# Nanobody mutants against a Gp37 family protein

The target was a Gp37 family protein from Zhongshania sp.

Target sequence: MADFFVVRDGIKAQIEAEVPEVRRVYFAEDLDGVKEASQTTPAVHLLYQGYSPAQAERARVDITLDQVWAVVLVLRQAQGDYGGGEILDKLVQALHGFQPNGAVMKLELTSSSFSPSYRPRVAYYPLAFSTRVINRKGA

Starting nanobody, numbered sequentially rather than by an antibody scheme: EVQLVESGGGLVQPGGSLRLSCAASGGTIRYSTMGWFRQAPGKEREFVAAILVFYDITAYADSVKGRFTISADNSKNTAYLQMNSLKPEDTAVYYCAKIISRNYADWGQGTLVTVSS

In silico complex, binder last:
């Protein structure tokens, strides 16, 4: 049957293909037991944030869902001044406008007022993308 | 769905402090974005603060920056808003939210904060 997270593997594959500097993409279940200081870097944490019903499913029997996915870039603190910015730019270029299998619209970078989080050994740079998935009846 | 219950509101003098709590049940907040919003009488609900809980990454409205601090405790499944240096303009009903998208969130019932002499 249709996988509610069907787009997750497509987003991961696109990052791996287009941003080879990212050495690992972690899902939520991969993060249990991961130690902050020893995790692989550069990395992306790809995390489902939730959904909202799309507006006005008036005459249709399909359920349309807007999903939000957090793409958190993780870098070692010893990266150069512009190395993190370059990888962030590549992530945006790779994902904004990309349509993963199972989505009915292209990924769109959402606005974010979050600042980076700097820890003793790593820094986290949050991005978020939205897309749309249809849950088709009878599929 | 996640149920959110706010507490900690009340009457306080200008310059005072309050700490709001938002206890979540029916789901974890660990990988969620949690937020605080407020609504004064006759005004639209406005953003106050948000946190990406796992990462401790925060954002604030300009009007509260430096005075308010959002935090979360995963072991208690609870988000907090520490409000210091309160002003009469901070008087509002404060709502906790689990932010799902720009246009959709799970909301608490609200807690009233009144700042007056």

Every structure and effect described here was predicted by computer, and binding was never measured.

## The CDR loops

Mutant 1 carried Ile57→Val/Ala59→Leu in CDR2 and Tyr104→Asn in CDR3. The starting design, which was the first incumbent, had no reliable placement on the target, so the old residues had no assignable partners. Computed binding went down. The mutant was also poorly placed, leaving no contacts to explain the drop.

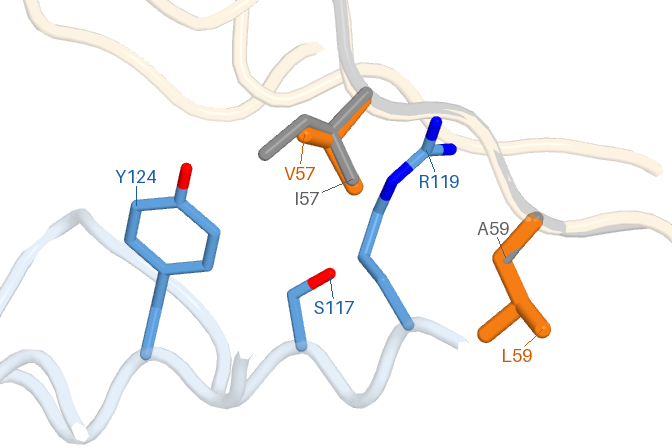
Ile57→Val/Ala59→Leu near target Ser117, Arg119 and Tyr124, with the old binder overlaid on the new pose and, as in all close-ups, old side chains gray, new ones orange and target residues blue. Throughout, dashed lines are the polar contacts of just the one model drawn; some don't hold up in repeat predictions, and the text doesn't count them.

Mutant 2 combined Ile51→Tyr/Leu52→Lys in CDR2 with Ile99→Ser in CDR3, replacing aliphatic residues whose partners were likewise unknown. The set was expected to reduce affinity. Its side chains were more polar, but without a dependable pose the loss could not be traced to the interface.

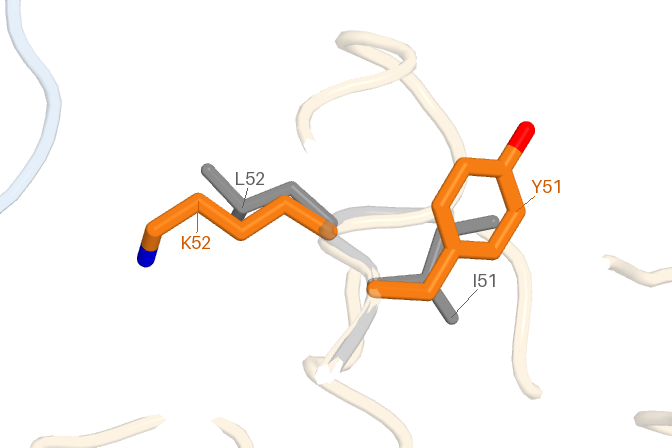
Ile51→Tyr/Leu52→Lys, with the old binder overlaid on the new pose and no target residue near enough to draw.

In mutant 3, Tyr31→His/Ser32→Thr in CDR1 accompanied Ile99→Leu, again at positions with no defined contacts. Computed binding fell, and the starting design remained the incumbent. The placement was still too uncertain to suggest a cause.

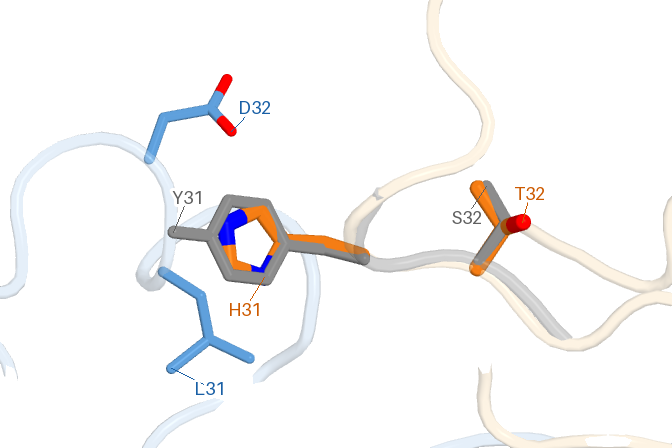
Tyr31→His/Ser32→Thr near target Leu31 and Asp32, with the old binder overlaid on the new pose.

## CDR3 and the tip of CDR2

Mutant 4 introduced Phe54→Leu/Ser101→Leu, in CDR2 and CDR3 respectively, where neither old residue had an established partner. Computed binding went up, and this mutant became the incumbent. The nanobody now had a credible pose, with Leu101 packed against target Val68 and Leu54 only grazing target Leu31 and Leu47. Leucine can cover an exposed valine on a strand far better than a small, polar serine, which plausibly helped anchor CDR3. Neither change was tested alone, however.

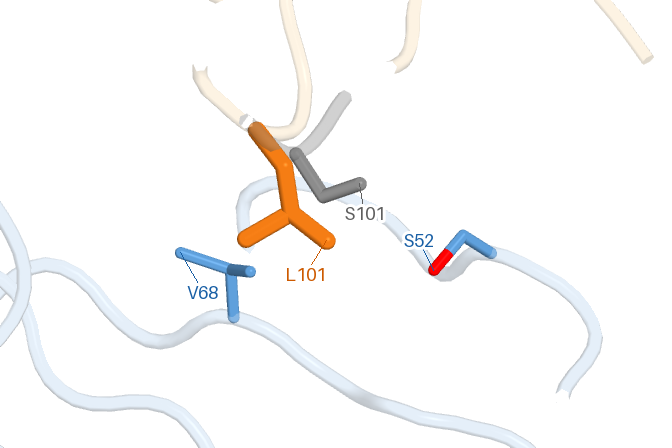
Ser101→Leu with target Ser52 and Val68.

Mutant 5 made the single change Ile100→Leu to a CDR3 residue that lay against target Gly50 and Tyr51. Computed binding stayed about level, and the incumbent was kept. Leu100 retained those partners and also reached target Gln49, Ser52 and Val68, while binder Thr33 lost a hydrogen bond to target Gln49. Glycine leaves room for a side chain to lie across a strand, and either isomer seemed to fit there. The wider packing may have been offset by the lost bond.

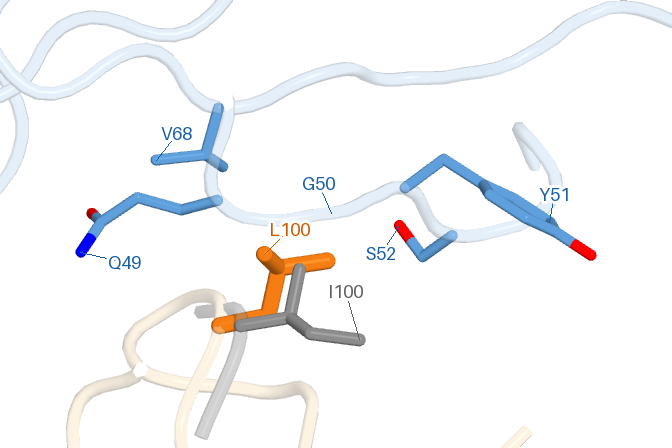
Ile100→Leu with target Gln49, Gly50, Tyr51, Ser52 and Val68.

Ile100→Met/Tyr104→Gln, mutant 6, altered the same isoleucine along with a tyrosine that rested on target Ser52 and Pro53. The pair was expected to reduce affinity and was not kept. Met100 still covered target Gly50 and Tyr51, and binder Thr33 gained a backbone hydrogen bond to target Gln49. Gln104 touched and hydrogen-bonded to target Ser52 but left Pro53. Aromatic rings pack well on proline, so that loss may have outweighed the new bonds, although methionine's flexibility could also have contributed.

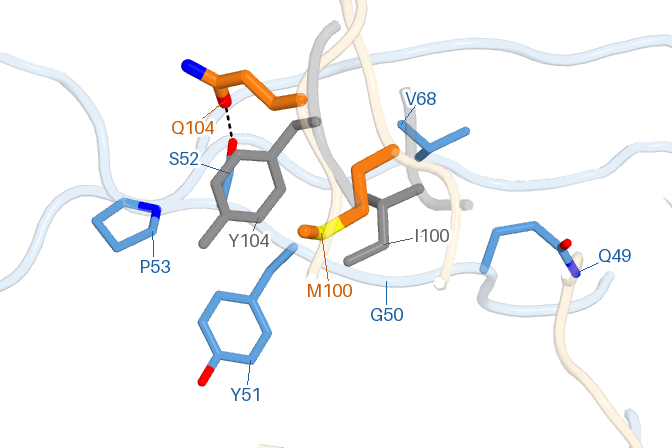
Ile100→Met/Tyr104→Gln with the target stretch from Gln49 to Pro53 and Val68.

## The aromatic positions and their neighbours

Mutant 7 was Tyr55→Phe/Ile57→Phe/Tyr104→Lys. In CDR2, Tyr55 had packed among target His45, Leu47, Val72 and Tyr124, with a side-chain hydrogen bond to His45 and a backbone one to target Arg119. Ile57 had touched target Phe114 and Ser117, and Tyr104 had covered target Ser52 and Pro53. Computed binding went down sharply, and the mutant was discarded. No reliable pose survived. Crowding at position 57 and loss of the ring at 104 were possible causes, but this mutant could not separate its changes.

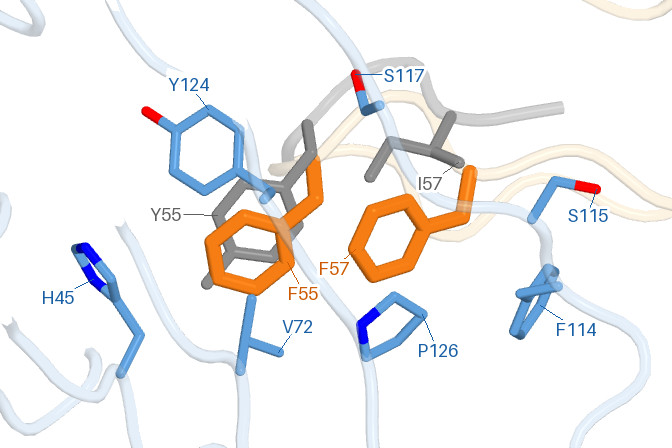
Tyr55→Phe/Ile57→Phe with target His45, Val72, Phe114, Ser117 and Tyr124.

Mutant 8, Tyr31→Phe, removed the hydroxyl from a CDR1 residue that packed on target Ala28 and made a backbone hydrogen bond to target Gln49. Predicted affinity was essentially unchanged, so the incumbent stood. Phe31 kept both interactions and also touched target Leu47. The hydroxyl appeared dispensable, as neither original contact required it.

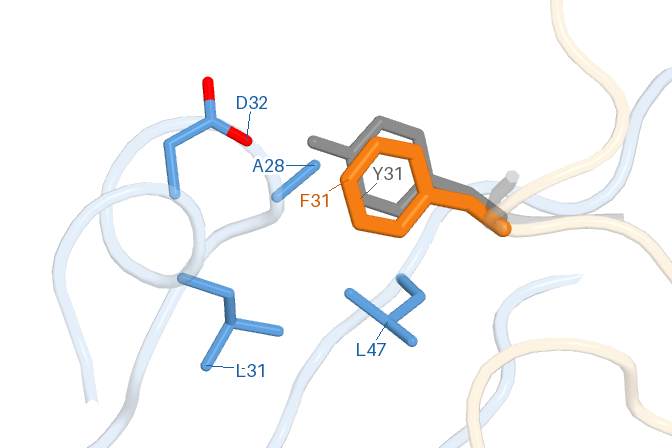
Tyr31→Phe with target Ala28, Leu31, Asp32 and Leu47.

Mutant 9 carried Tyr55→Phe alone, at the residue that sat among target His45, Leu47, Val72 and Tyr124 and hydrogen-bonded to His45 and Arg119. The change was expected to enhance affinity and was carried forward into a new incumbent. Phe55 gave up the bond to His45 but kept the packing and the backbone bond to Arg119. Binder Leu54 now packed against target Leu47, and binder Thr33 gained a backbone bond to target Gln49. In this largely nonpolar site, the hydroxyl's bond probably did not repay the cost of taking it out of water. The result also shifted suspicion in mutant 7 toward the other changes.

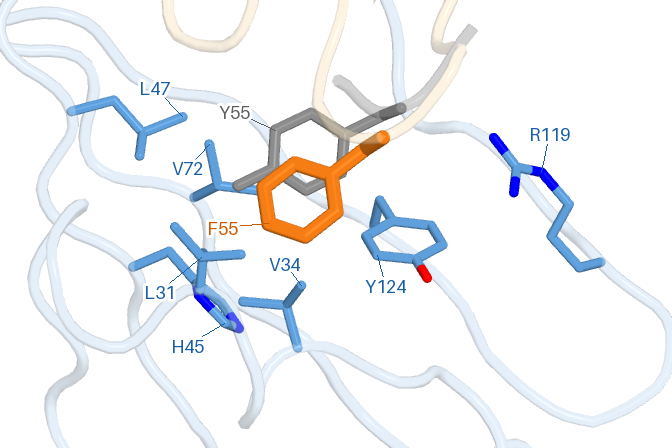
Tyr55→Phe with target His45, Leu47, Val72, Arg119 and Tyr124.

## The CDR2 strand and the flanking loops

In mutant 10, Ile57→Phe/Leu101→Ala enlarged a residue lying against target Phe114, Ser117 and Tyr124 and shortened the one on target Val68. Computed binding dropped steeply, and the incumbent was retained. The complex could no longer be placed with confidence, as in the earlier mutant containing Phe57. A rigid ring may not have fitted where isoleucine did, while alanine offered little to cover the valine.

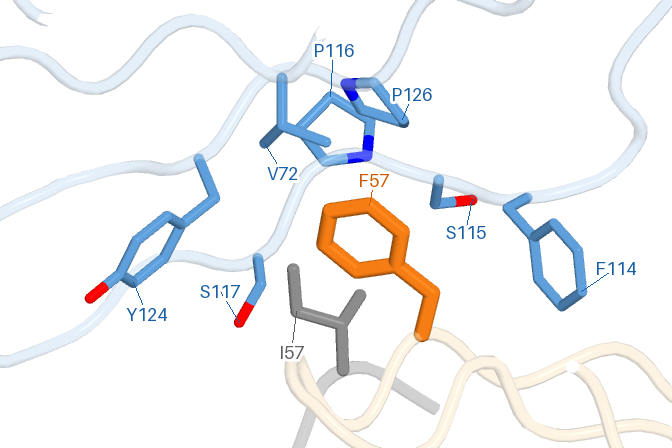
Ile57→Phe with target Phe114, Ser117, Tyr124 and Pro126.

Mutant 11 was Thr58→Leu/Ile100→Leu/Leu101→Met. Thr58, in CDR2, had only brushed target Phe114, whereas Ile100 lay on target Gly50 and Tyr51, and Leu101 on target Val68. Together the changes were expected to reduce affinity, and none was kept. Leu58 remained peripheral and Met101 still met the valine, but Leu100 held only Gly50, and binder Tyr104 lost target Pro53. CDR3 seemed to sit less closely along the strand. Since Leu100 alone had been neutral in an earlier incumbent, the other changes or their combination were the likelier cause.

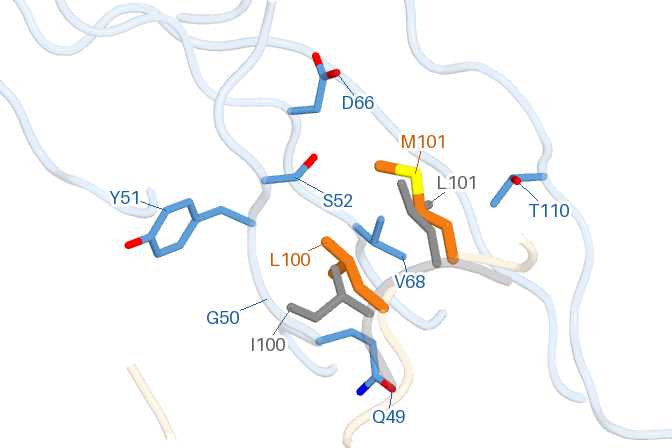
Ile100→Leu/Leu101→Met with target Gln49, Gly50, Tyr51, Ser52 and Val68.

Mutant 12 paired Thr33→Trp with Ile57→Ser. Thr33, in CDR1, had hydrogen-bonded to target Gln49 through both backbone and side chain and packed on target Phe114, while Ile57 touched target Phe114, Ser117 and Tyr124. Computed binding went down by a wide margin, leaving the incumbent in place. The pose became unreliable. Tryptophan was probably too bulky for the threonine's position and serine too small and polar to replace isoleucine, so both may have disturbed the packing around Phe114.

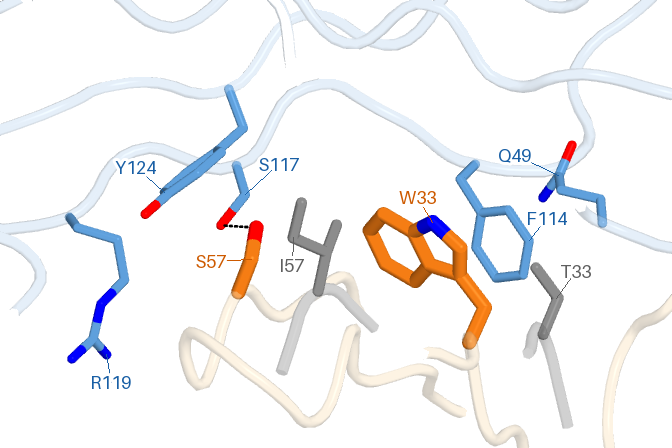
Thr33→Trp/Ile57→Ser with target Gln49, Phe114, Ser117 and Tyr124.

Leu52→Asn/Ile57→Leu/Leu101→Lys made up mutant 13. The old CDR2 residues both packed on target Phe114, with Ile57 extending to target Ser117 and Tyr124, and Leu101 covered target Val68. This combination was expected to reduce affinity greatly and was set aside. Again there was no trustworthy pose. Placing an amide and a charge against separate hydrophobic patches was a plausible cause, though the altered branching at position 57 may also have mattered.

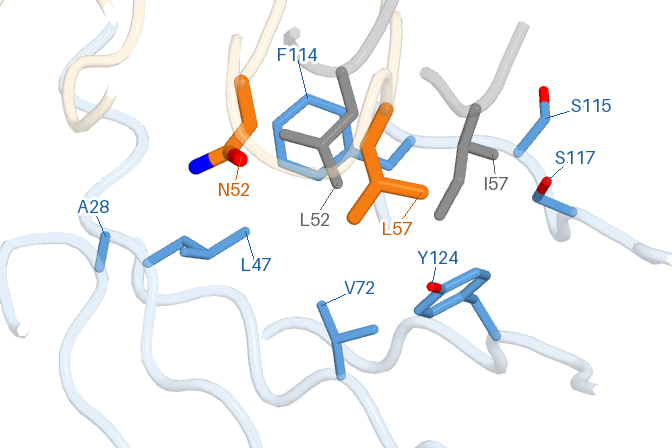
Leu52→Asn/Ile57→Leu with target Leu47, Val72, Phe114, Ser117 and Tyr124.

## The CDR3 and CDR1 faces

Mutant 14, Ile100→Phe/Leu101→Ala/Tyr104→Lys, replaced the CDR3 residues lying on target Gly50 and Tyr51, on Val68, and on Ser52 and Pro53, respectively. Computed binding declined, and the incumbent stayed. Phe100 packed only on Gly50, Ala101 scarcely reached Val68, and Lys104 exchanged the tyrosine's packing for a hydrogen bond to Ser52. The thinner nonpolar contact likely explained the decline. Because a pose persisted with both Ala101 and Lys104, Phe57 became the stronger suspect in mutants 7 and 10.

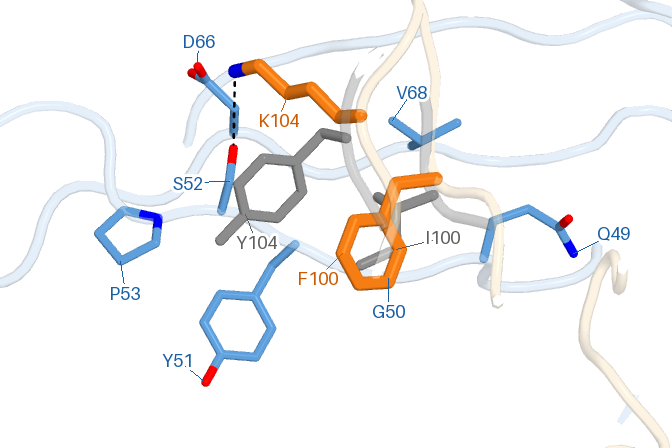
Ile100→Phe/Tyr104→Lys with target Gly50, Tyr51, Ser52, Pro53 and Val68.

Mutant 15 made a change in each CDR, Ser32→Tyr/Leu54→Phe/Arg102→Asp. Ser32 had made only glancing contact with target Gln49, as had Arg102 with target Ser111, while Leu54 packed on target Leu47. Computed binding went up, making this the incumbent. Tyr32 packed on target Tyr48 and Gln49, the restored Phe54 met target Leu31 and Val34, and Asp102 hydrogen-bonded to target Ser111. Elsewhere, binder Arg30 formed a salt bridge with target Asp32, and binder Ala59 packed on target Ser113. The rings probably filled underused space, and a carboxylate is a good acceptor for a serine hydroxyl, but no single change could be credited. The return to Phe54 also hinted that Leu101 had mattered more in mutant 4.

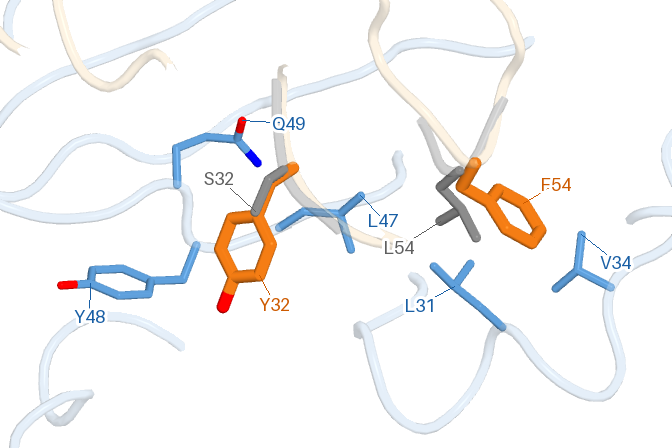
Ser32→Tyr/Leu54→Phe with target Leu31, Val34, Leu47, Tyr48 and Gln49.

Mutant 16 was Arg30→Trp/Thr33→Phe/Ile51→Phe. Besides its salt bridge to target Asp32, Arg30 in CDR1 had packed on target Leu31 and hydrogen-bonded to its backbone. Thr33 had engaged target Gln49 and Phe114, and Ile51 had skimmed Phe114. A large reduction in affinity was expected, and the mutant was dropped. Trp30 made no consistent contact, and Phe51 stayed marginal. Phe33 packed on target Gln49, Ala70 and Phe114, keeping the backbone bond to Gln49 but losing the side-chain one.

Neighbouring contacts shifted too. Binder Tyr31 left target Ala28 and bonded to target Asp32, and binder Leu52 left target Phe114. Binder Phe55 lost its backbone bond to target Arg119, while it and binder Asp56 formed backbone bonds to target Ser117. The missing polar anchors, together with extra bulk displacing CDR2, were the likely cost.

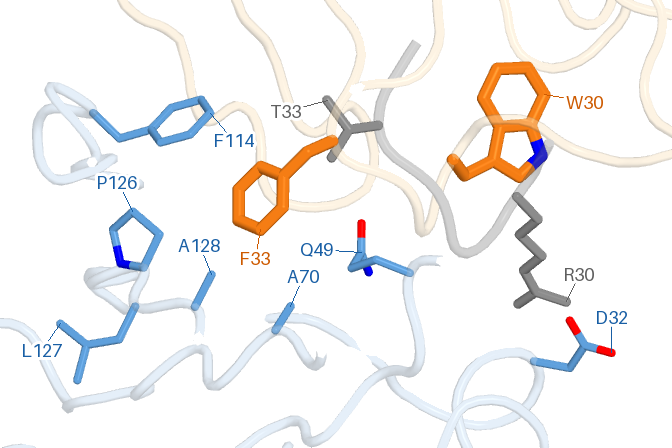
Arg30→Trp/Thr33→Phe with target Asp32, Gln49, Ala70 and Phe114.

Mutant 17 carried Tyr31→Leu/Ile51→Val/Ile57→Leu. Tyr31 had packed on target Ala28 and Leu31, with a backbone bond to target Gln49. Ile51 had only skirted target Phe114, and Ile57 had lain against target Phe114, Ser117, Tyr124 and Pro126. Computed binding went down markedly, and the changes were not kept. The binder's new Leu31 lost contact with target Leu31 but held its other partners, while Val51 and Leu57 matched their predecessors. The contacts did not explain so large a drop. The missing ring may have contributed, as may the lower strand preference of leucine than of isoleucine.

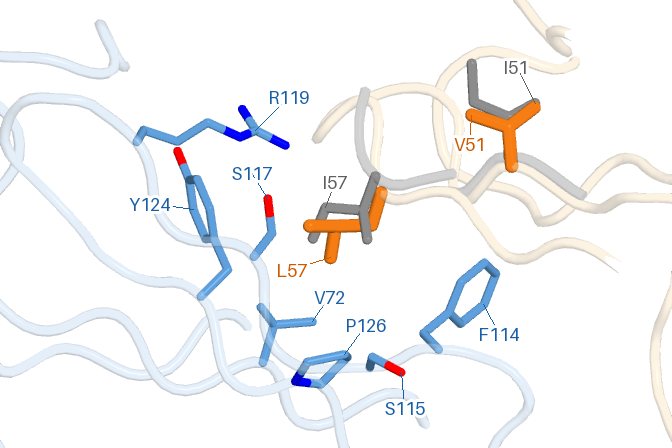
Ile51→Val/Ile57→Leu with target Val72, Phe114, Ser117, Tyr124 and Pro126.

## The whole interface

Mutant 15 was the best design overall, with a confidently modelled interface and computed binding far above that of the start. Its net changes were Ser32→Tyr/Tyr55→Phe/Ser101→Leu/Arg102→Asp, position 54 having returned to phenylalanine.

Final nanobody sequence: EVQLVESGGGLVQPGGSLRLSCAASGGTIRYYTMGWFRQAPGKEREFVAAILVFFDITAYADSVKGRFTISADNSKNTAYLQMNSLKPEDTAVYYCAKIILDNYADWGQGTLVTVSS

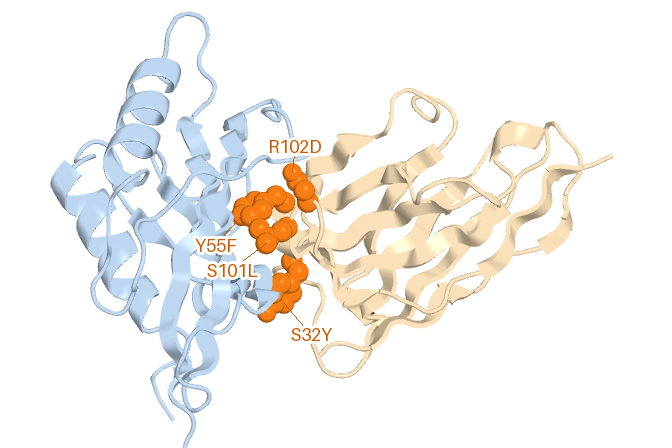
The final complex, with the target pale blue, the binder pale orange and side chains that differ from the start shown as orange spheres.

The predictions favored close nonpolar packing across the target's strands. In CDR2, that meant a ring without a hydroxyl at position 55, among target His45, Leu47, Val72 and Tyr124, the only gain isolated to a single change. The favored design also had Phe54 on target Leu31 and Val34, and aliphatic Ala50, Leu52, Ile57 and Ala59 around target Phe114. In CDR3, the predictions favored isoleucine or leucine at 100 over target Gly50, leucine at 101 on target Val68, and tyrosine at 104 on target Pro53, with Asp102 bonding to target Ser111. In CDR1, they favored aromatic residues at 31 and 32, a small hydrogen-bonding threonine at 33 for target Gln49, and arginine at 30 for target Asp32.

The predictions disfavored bulky rings at binder position 33, loss of Arg30, polar residues at 52, shortening or charging 101, and trading the ring at 104 for a hydrogen bond. Every mutant that replaced Ile57 also had lower computed binding. These cautions all came from combined changes, so the share of each position remained uncertain.